Mutating a minibinder against a response regulatory domain-containing protein

The target is a response regulatory domain-containing protein from an Acidobacteriota bacterium.

Target sequence: MSRIRVLLADDNIQVLEYVRDFLSANHCEVVGAVTDGQAAVDAAAQLLPDVVVLDLSMPVLNGIEAAKRMIEARPSTKVIFLTVEKDRDTCHAALEVGARGYVLKPRLATDLVPAITLANDGGCFVSAGCESRPNDPHFSA

Starting binder sequence: SNEEIIEELEKLIEIIEELIFKVMELYQEISKKLKKKGDKKGAKIVYKIFHTILKILQIILDFVEAMLEIVKENQ

Here is the predicted structure of the unmutated complex.
């Protein structure tokens, strides 16, 4: 009966409020919600969440840098990006930092809880729309 | 042509994504007011309605993206 403890970090209050309510309704415990990347790093160190759901674009410290610091400080930290950014290079960079998920904000209602569950179990989730197929970069128009 | 269809489907995807964010914005405004008044039942009902709307928009988004993939693969 143990709920997954989740820290949220996003400077968009509308997304934060919906996600907090959404996760609470889906058997997660939101242990903190912050609006900048440094606050996310500090809160992760204090609250020791199972999963951190992290926006890429935040003031003070961006999400990739925040994730890097959290994972370096505690390699067991499970970071999921929740973002509007579909760019495949950005998605790959986020995953190379060690993130366990990359969820697109418009898809959060179907993707976020599975991503959290999979990350908590040691897997990795990527939303449709930014999944990488091997592409030949020489086919750019 | 298939290029025109691809462009229109990409525009439709953007419109749906923008609508999803507008729905979340509306949710926050209404939910905030209900929670401030202490109306826990109203806040739960509003959550369920808006969550259902977002799930429907997600299904529509998935359908449009599937159509886009089909058109791209046929050319």
């Amino acid at each position: 009966m143990s709920r997954i403890r989740v820290l949220l970090a996003d400077d968009n209050i509308q997304v934060l409020e919906y996600v907090r309510d959404f996760l609470s309704a889906n058997h997660c415990e939101v242990v903190g919600a912050v609006t900048d990347g440094q606050a996310a790093v500090d809160a992760a160190a204090q609250l020791l969440p199972d999963v951190v759901v992290l926006d890429l674009s935040m003031p003070v410290l961006n999400g990739i840098e925040a994730a890097k610091r959290m994972i370096e400080a505690r390699p067991s930290t499970k970071v999921i990006f929740l973002t509007v950014e579909k760019d495949r290079d950005t998605c790959h960079a986020a995953l190379e930092v060690g993130a366990r998920g990359y969820v697109l904000k418009p898809r959060l209602a179907t993707d976020l809880v599975p991503a959290i569950t999979l990350a908590n179990d040691g897997g990795c989730f990527v939303s449709a729309g930014c999944e990488s197929r091997p592409n030949d970069p020489h086919f750019s128009a | 042509s298939n290029e025109e269809i691809i462009e229109e489907l990409e525009k439709l995807i953007e419109i749906i994504e923008e609508l999803i964010f507008k729905v979340m914005e509306l949710y926050q405004e209404i939910s905030k007011k209900l929670k401030k008044k202490g109306d826990k039942k109203g806040a739960k009902i509003v959550y369920k309605i808006f969550h259902t709307i977002l799930k429907i928009l997600q299904i529509i988004l998935d359908f449009v993206e599937a159509m886009l993939e089909i058109v791209k693969e046929n050319q």

All structures here, and the direction of every change in binding, are computed predictions that no measurement has confirmed.

Problem 1. His51, in the binder's second helix, forms a hydrogen bond with target Tyr18 and rests against target Phe22. What does H51F do?

Solution. The mutation is predicted to be severely damaging, and the starting design stays. The variant cannot be placed reliably on the target, so its contacts are unknown. Phenylalanine keeps a flat ring but lacks histidine's nitrogens, which suggests that the hydrogen bond, or the fit of the smaller ring, matters here.

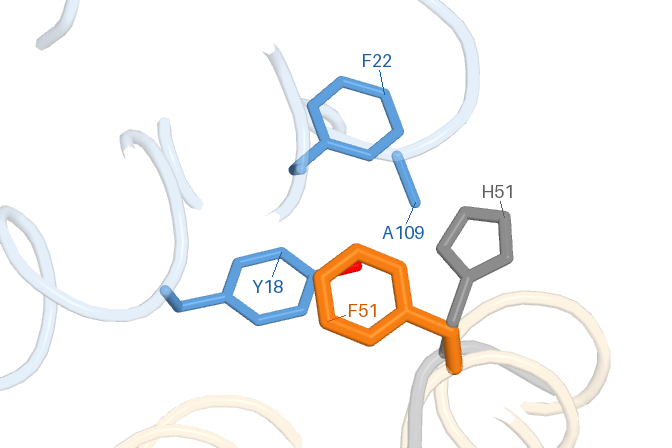
H51F laid onto the earlier design's pose, with the old side chain in gray, the new one in orange, and target Tyr18, Phe22 and Ala109 in blue. Dashes in these pictures mark polar contacts in a single prediction; the text follows the consensus of the predictions, so the two can differ.

Problem 2. Ile13, in the binder's first helix, only grazes target Lys86. How does I13V fare?

Solution. It is predicted to be tolerated, with no clear gain, and is not kept. Valine makes the same glancing contact with Lys86, so the methyl group it lacks probably contributes little to the interface.

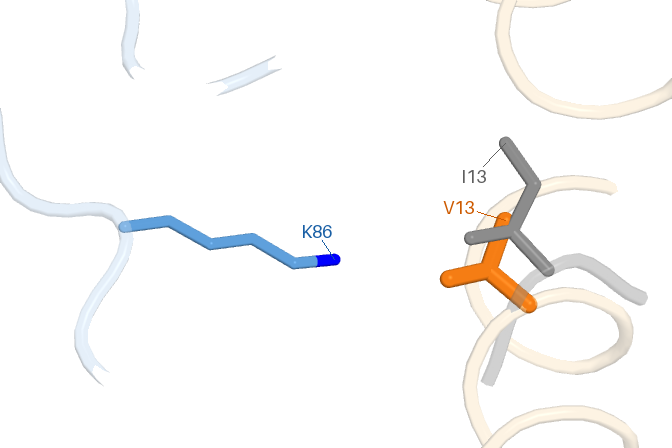
I13V beside target Lys86.

Problem 3. In the binder's first helix, Lys35 forms a salt bridge with target Asp21. In its second, Gln58 lies against target Arg107 and Thr110 and hydrogen-bonds to the Arg107 backbone, while Leu61 brushes target Pro106 and Arg107. What follows from combining K35I, Q58E and L61I?

Solution. The combination is predicted to destabilize the complex and is dropped. Binder Ile35 has no lasting contact with the target, and Ile61 only skims Arg107. Binder Glu58 meets target Arg107 and Ala109, with hydrogen bonds to the backbone of Ala109 and Thr110 and to the Thr110 side chain. Losing the salt bridge may outweigh these new bonds, but this step cannot separate the three mutations.

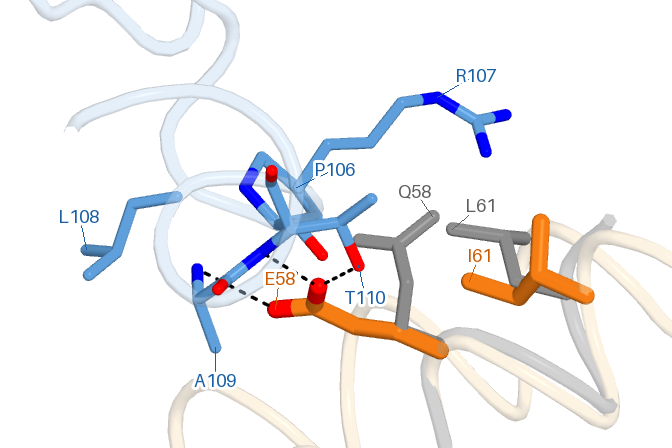
Q58E and L61I with the target stretch from Pro106 to Thr110.

Problem 4. Met24, in the binder's first helix, sits against target Tyr18 and Leu108. What is the effect of M24I?

Solution. M24I is predicted to be advantageous and joins the best design so far. Ile24 leans on target Gln14 instead, and elsewhere binder Gln58 loses its hydrogen bond to the target's Arg107 backbone. These contacts do not readily explain the gain. One possibility is that isoleucine, being stiffer than methionine, gives up less freedom on binding.

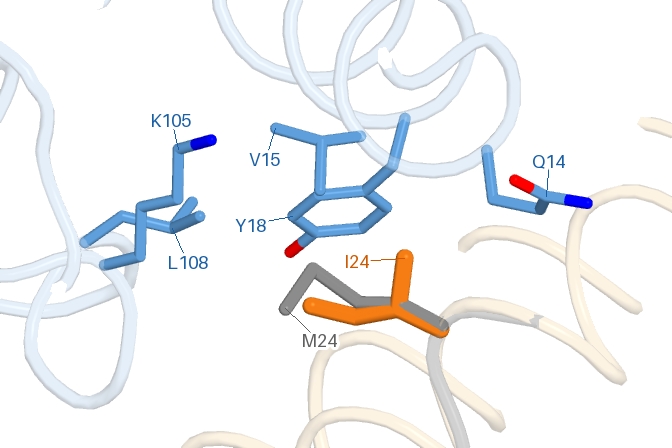
M24I among target Gln14, Val15, Tyr18, Lys105 and Leu108.

Problem 5. With Ile24 in place, binder His51 still hydrogen-bonds to target Tyr18, and it touches target Phe22 and Ala109. How does H51F fare in this setting?

Solution. It is predicted to destabilize the complex greatly and is discarded. As in step 1, no trustworthy arrangement of the two proteins emerges. The preference for histidine over phenylalanine seems to hold whichever of the two residues occupies position 24.

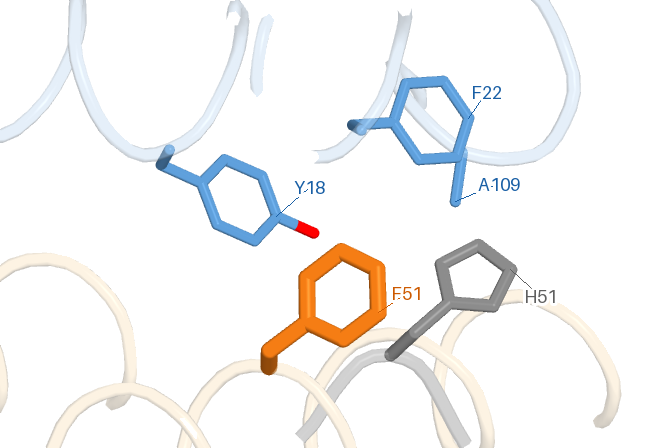
H51F with target Tyr18, Phe22 and Ala109.

Problem 6. Ser31, in the binder's first helix, has a faint contact with target Asp21. In the second helix, His51 bonds to target Tyr18, and Glu65 forms a salt bridge with target Arg107. What do S31Q, H51F and E65F do together?

Solution. The set is predicted to be highly damaging, and none of it is kept. The model is too uncertain to show new contacts. H51F alone could account for the result, so little can be learned about the other two mutations.

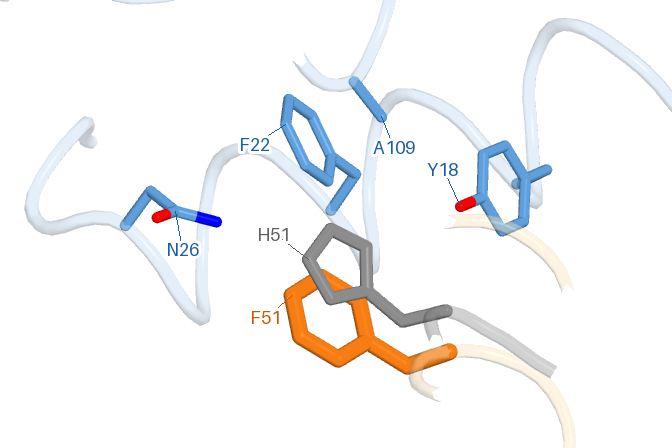
H51F near target Tyr18, Phe22, Asn26 and Ala109.

Problem 7. Ile20, in the binder's first helix, presses against target Pro106. What happens with I20S?

Solution. This mutation is predicted to destabilize the complex sharply, so isoleucine stays. Ser20 hardly reaches Pro106. The proline ring offers a nonpolar surface, and serine is probably too short and too polar to cover it.

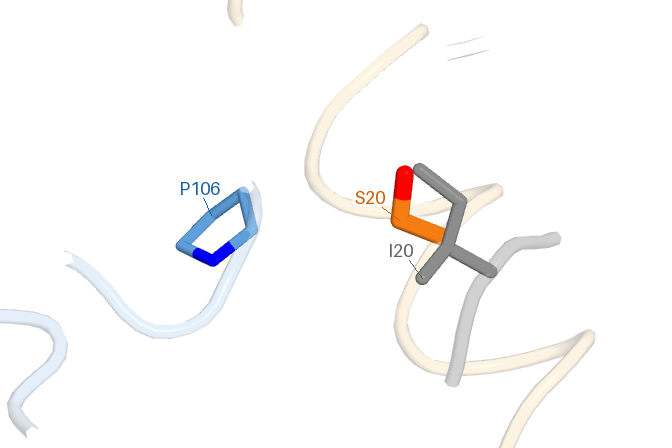
I20S next to target Pro106.

Problem 8. Glu10, early in the binder's first helix, has no persistent contact with the target. What does reversing its charge with E10K do?

Solution. The reversal is predicted to be tolerated, and the best design so far is unchanged. Lys10 finds no regular partner either, which probably explains why the sign of the charge matters so little here.

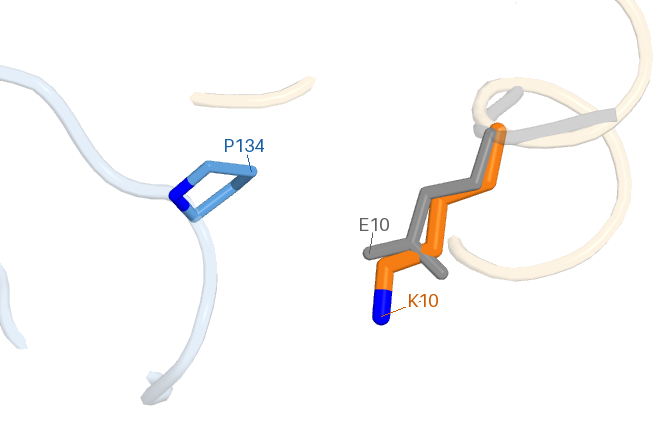
E10K and target Pro134, with the old binder laid onto the new pose.

Problem 9. Glu17, in the binder's first helix, forms a salt bridge with target Lys86 and lies against target Pro106. How does E17I turn out?

Solution. It is predicted to be roughly neutral and is not carried forward. Ile17 gives up the salt bridge but still meets Pro106. Either the bridge is worth little, as is common for charge pairs exposed to water, or nonpolar contact with the proline makes up for it.

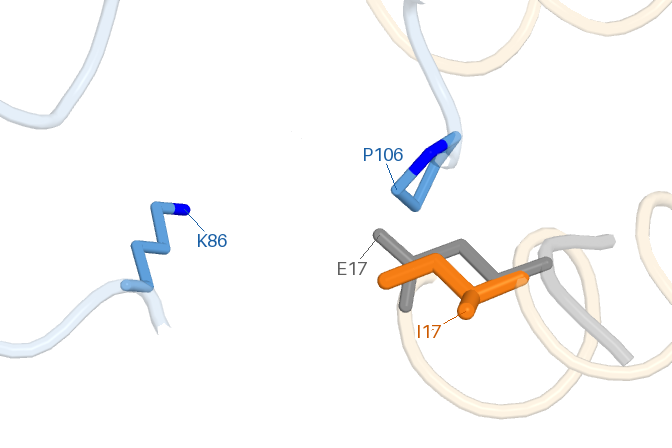
E17I with target Lys86 and Pro106.

Problem 10. Lys55, within the binder's second helix, lightly contacts target Ala109 and Thr110. What comes of K55P?

Solution. Proline here is predicted to be very damaging and is rejected. No dependable model of the complex results. Since lysine touches the target so lightly, the likely cause lies in the backbone: proline lacks the amide hydrogen a helix needs and may distort the segment bearing binder His51 and Gln58.

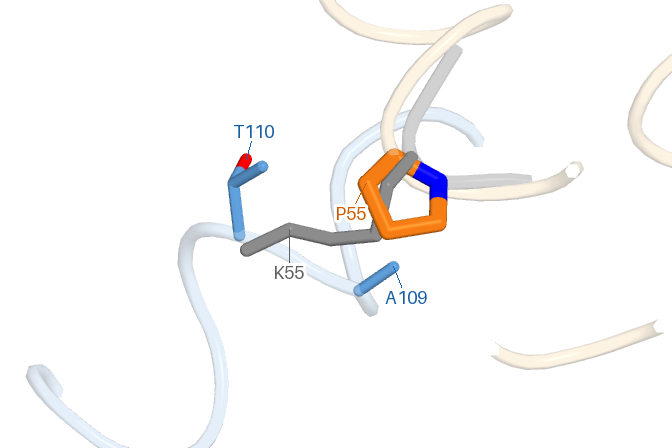
K55P laid onto the earlier design's pose, beside target Ala109 and Thr110.

Problem 11. Glu65, in the binder's second helix, pairs with target Arg107 in a salt bridge. What does the charge reversal E65K do?

Solution. It is predicted to destabilize the complex, so glutamate remains. The bridge disappears, and the positive Lys65 ends up near target Lys86. An attraction has probably been traded for a repulsion. Unlike position 10, this position faces charged target residues.

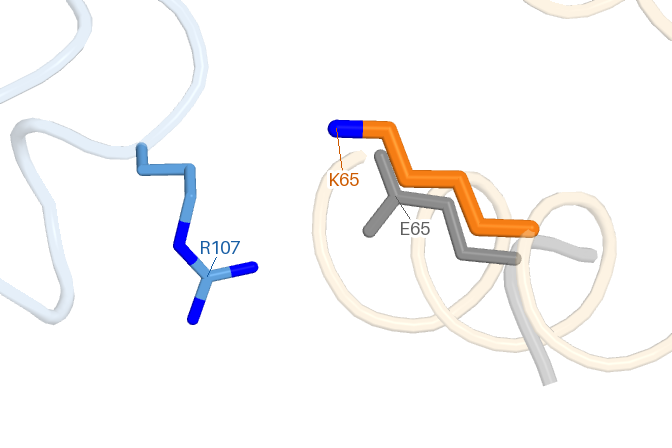
E65K beside target Arg107.

Problem 12. Phe21, in the binder's first helix, nestles against target Val84, Lys105 and Pro106. How does F21W fare?

Solution. F21W is predicted to be strongly damaging and is set aside. Trp21 still meets Val84 and Lys105 and reaches target Val15, but it loses Pro106. The larger double ring may be unable to settle into the space that suits phenylalanine.

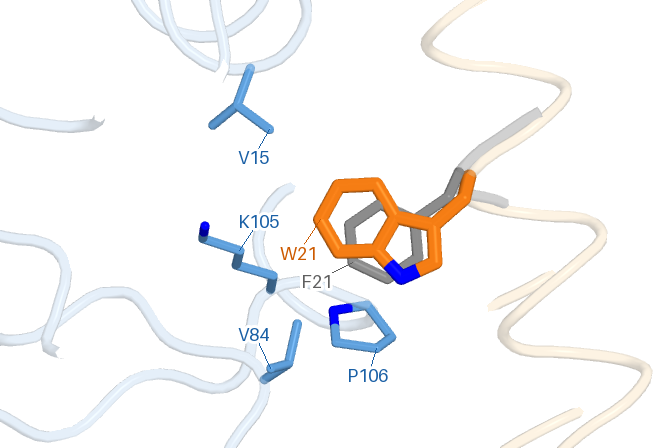
F21W among target Val15, Val84, Lys105 and Pro106.

Problem 13. In the best design so far, Gln58 of the second helix rests on target Arg107 and Thr110 without a hydrogen bond. What does Q58E do alone?

Solution. It is predicted to stabilize the complex and is carried forward with M24I. Glu58 contacts target Pro106, Arg107 and Ala109, and hydrogen-bonds to the backbone of Ala109 and Thr110 and to the Thr110 side chain. Those two residues lie at the start of a target helix, where free backbone NH groups commonly welcome a negative carboxylate, and this probably explains the gain. The same bonds appear in step 3, so the loss there likely comes from K35I, L61I or both, although that design also has Met24.

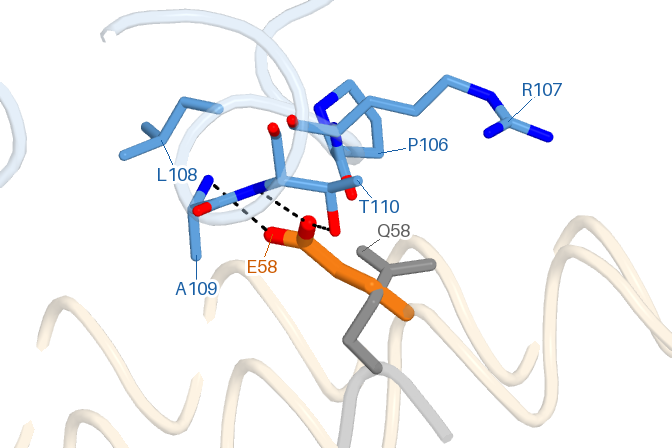
Q58E with target Pro106, Arg107, Leu108, Ala109 and Thr110.

Problem 14. Glu8, near the start of the binder's first helix, makes no sustained contact with the target. What is the effect of E8A?

Solution. Alanine is predicted to be tolerated but brings no advantage, so Glu8 stays. Ala8 is also out of contact, and both residues suit a helix, so presumably little changes.

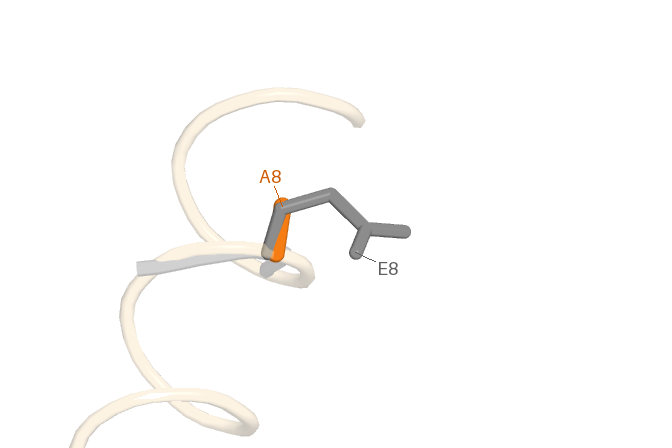
E8A, with no target residue near enough to be drawn.

Problem 15. Along the binder's first helix, Glu17 pairs with target Lys86 and touches target Pro106, Phe21 meets target Val84, Lys105 and Pro106, and Ile24 meets target Gln14. What results from E17R, F21Y and I24F together?

Solution. The trio is predicted to destabilize the complex severely and is not kept. The binder's placement is too doubtful for contacts to be read. Arginine might repel Lys86, while tyrosine's hydroxyl or a bulky ring at position 24 might crowd the interface, but no single mutation can be blamed.

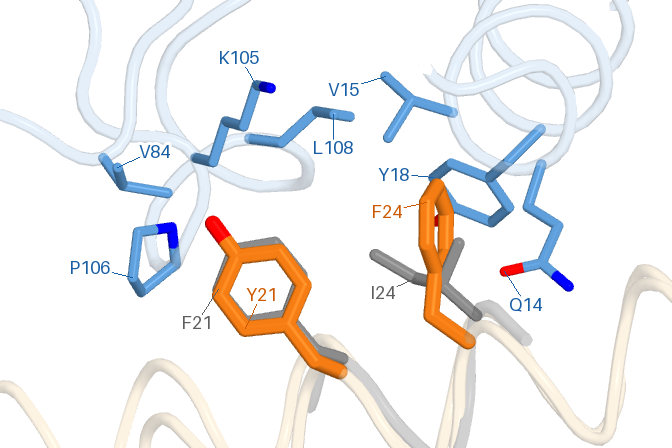
F21Y and I24F with target Gln14, Val15, Tyr18, Val84, Lys105, Pro106 and Leu108.

Problem 16. In the binder's first helix, Gln28 lies against target Gln14 and Glu17, and Lys32 has no regular target partner. In its second, Lys55 grazes target Ala109. How do Q28Y, K32Q and K55L fare as a group?

Solution. The group is predicted to be advantageous, and all three enter the best design so far. Binder Tyr28 keeps the glutamine's partners and adds target Ile13, Gln32 brushes target Glu17, and Leu55 sits more fully against Ala109. Added nonpolar contact at positions 28 and 55 is a plausible reason, though the credit cannot be divided. Leucine also suits a helix, unlike the proline of step 10.

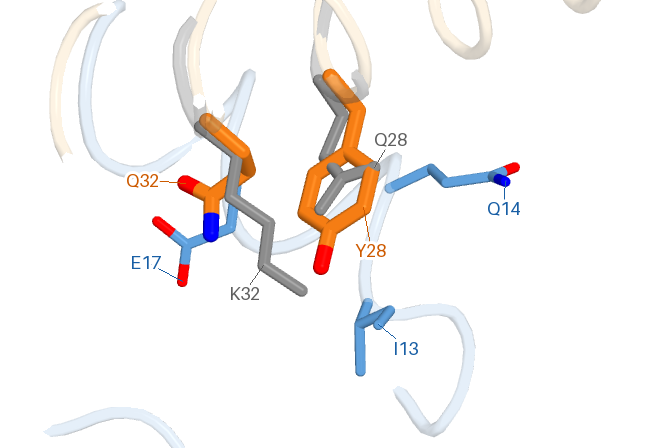
Q28Y and K32Q with target Ile13, Gln14 and Glu17.

Problem 17. Glu69, late in the binder's second helix, has no consistent contact with the target. What does E69D do?

Solution. It is predicted to make no appreciable difference and is not adopted. Asp69 keeps the charge and likewise finds no partner, so the shorter side chain probably leaves the interface undisturbed.

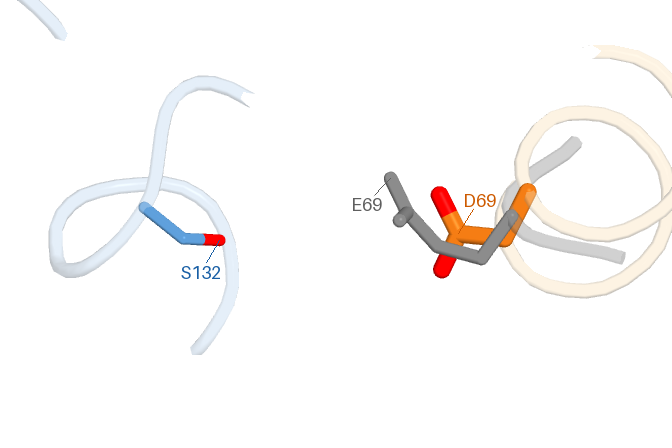
E69D with target Ser132.

The best design overall comes from step 16 and carries M24I, Q28Y, K32Q, K55L and Q58E. Together these mutations are predicted to be highly advantageous relative to the start, and the interface is modelled with confidence.

Final binder sequence: SNEEIIEELEKLIEIIEELIFKVIELYYEISQKLKKKGDKKGAKIVYKIFHTILLILEIILDFVEAMLEIVKENQ

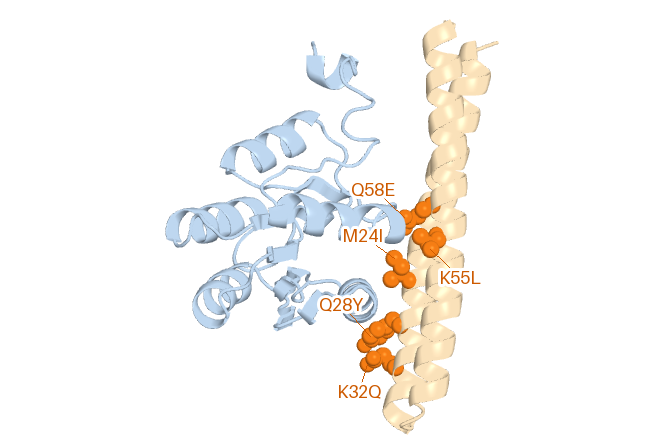
The whole final complex, with the target in pale blue, the binder in pale orange and the side chains that differ from the start as orange spheres.

On the binder's first helix, the predictions favor nonpolar side chains of well-matched size: Ile20 against target Pro106, Phe21 against target Val84, Lys105 and Pro106, and Ile24 against target Gln14 and Val15. Tyr28, which reaches target Ile13, is favored as part of a group with Gln32 and the second helix's Leu55.

On the second helix, they favor His51 as a hydrogen-bond partner for target Tyr18, Glu58 for the backbone of target Ala109 and Thr110, and a negative charge at position 65 for target Arg107. The final model also sets binder Tyr27, Tyr47 and Leu54 around target Tyr18, and pairs binder Lys35 with target Asp21 and binder Asp62 with target Arg107, though no step tests these individually.

The predictions argue against serine at binder position 20, tryptophan at 21, phenylalanine at 51, proline at 55 and lysine at 65. Positions 8, 10, 13 and 69 accept the mutations tried, and position 17 can exchange its salt bridge for an isoleucine that stays in contact with target Pro106.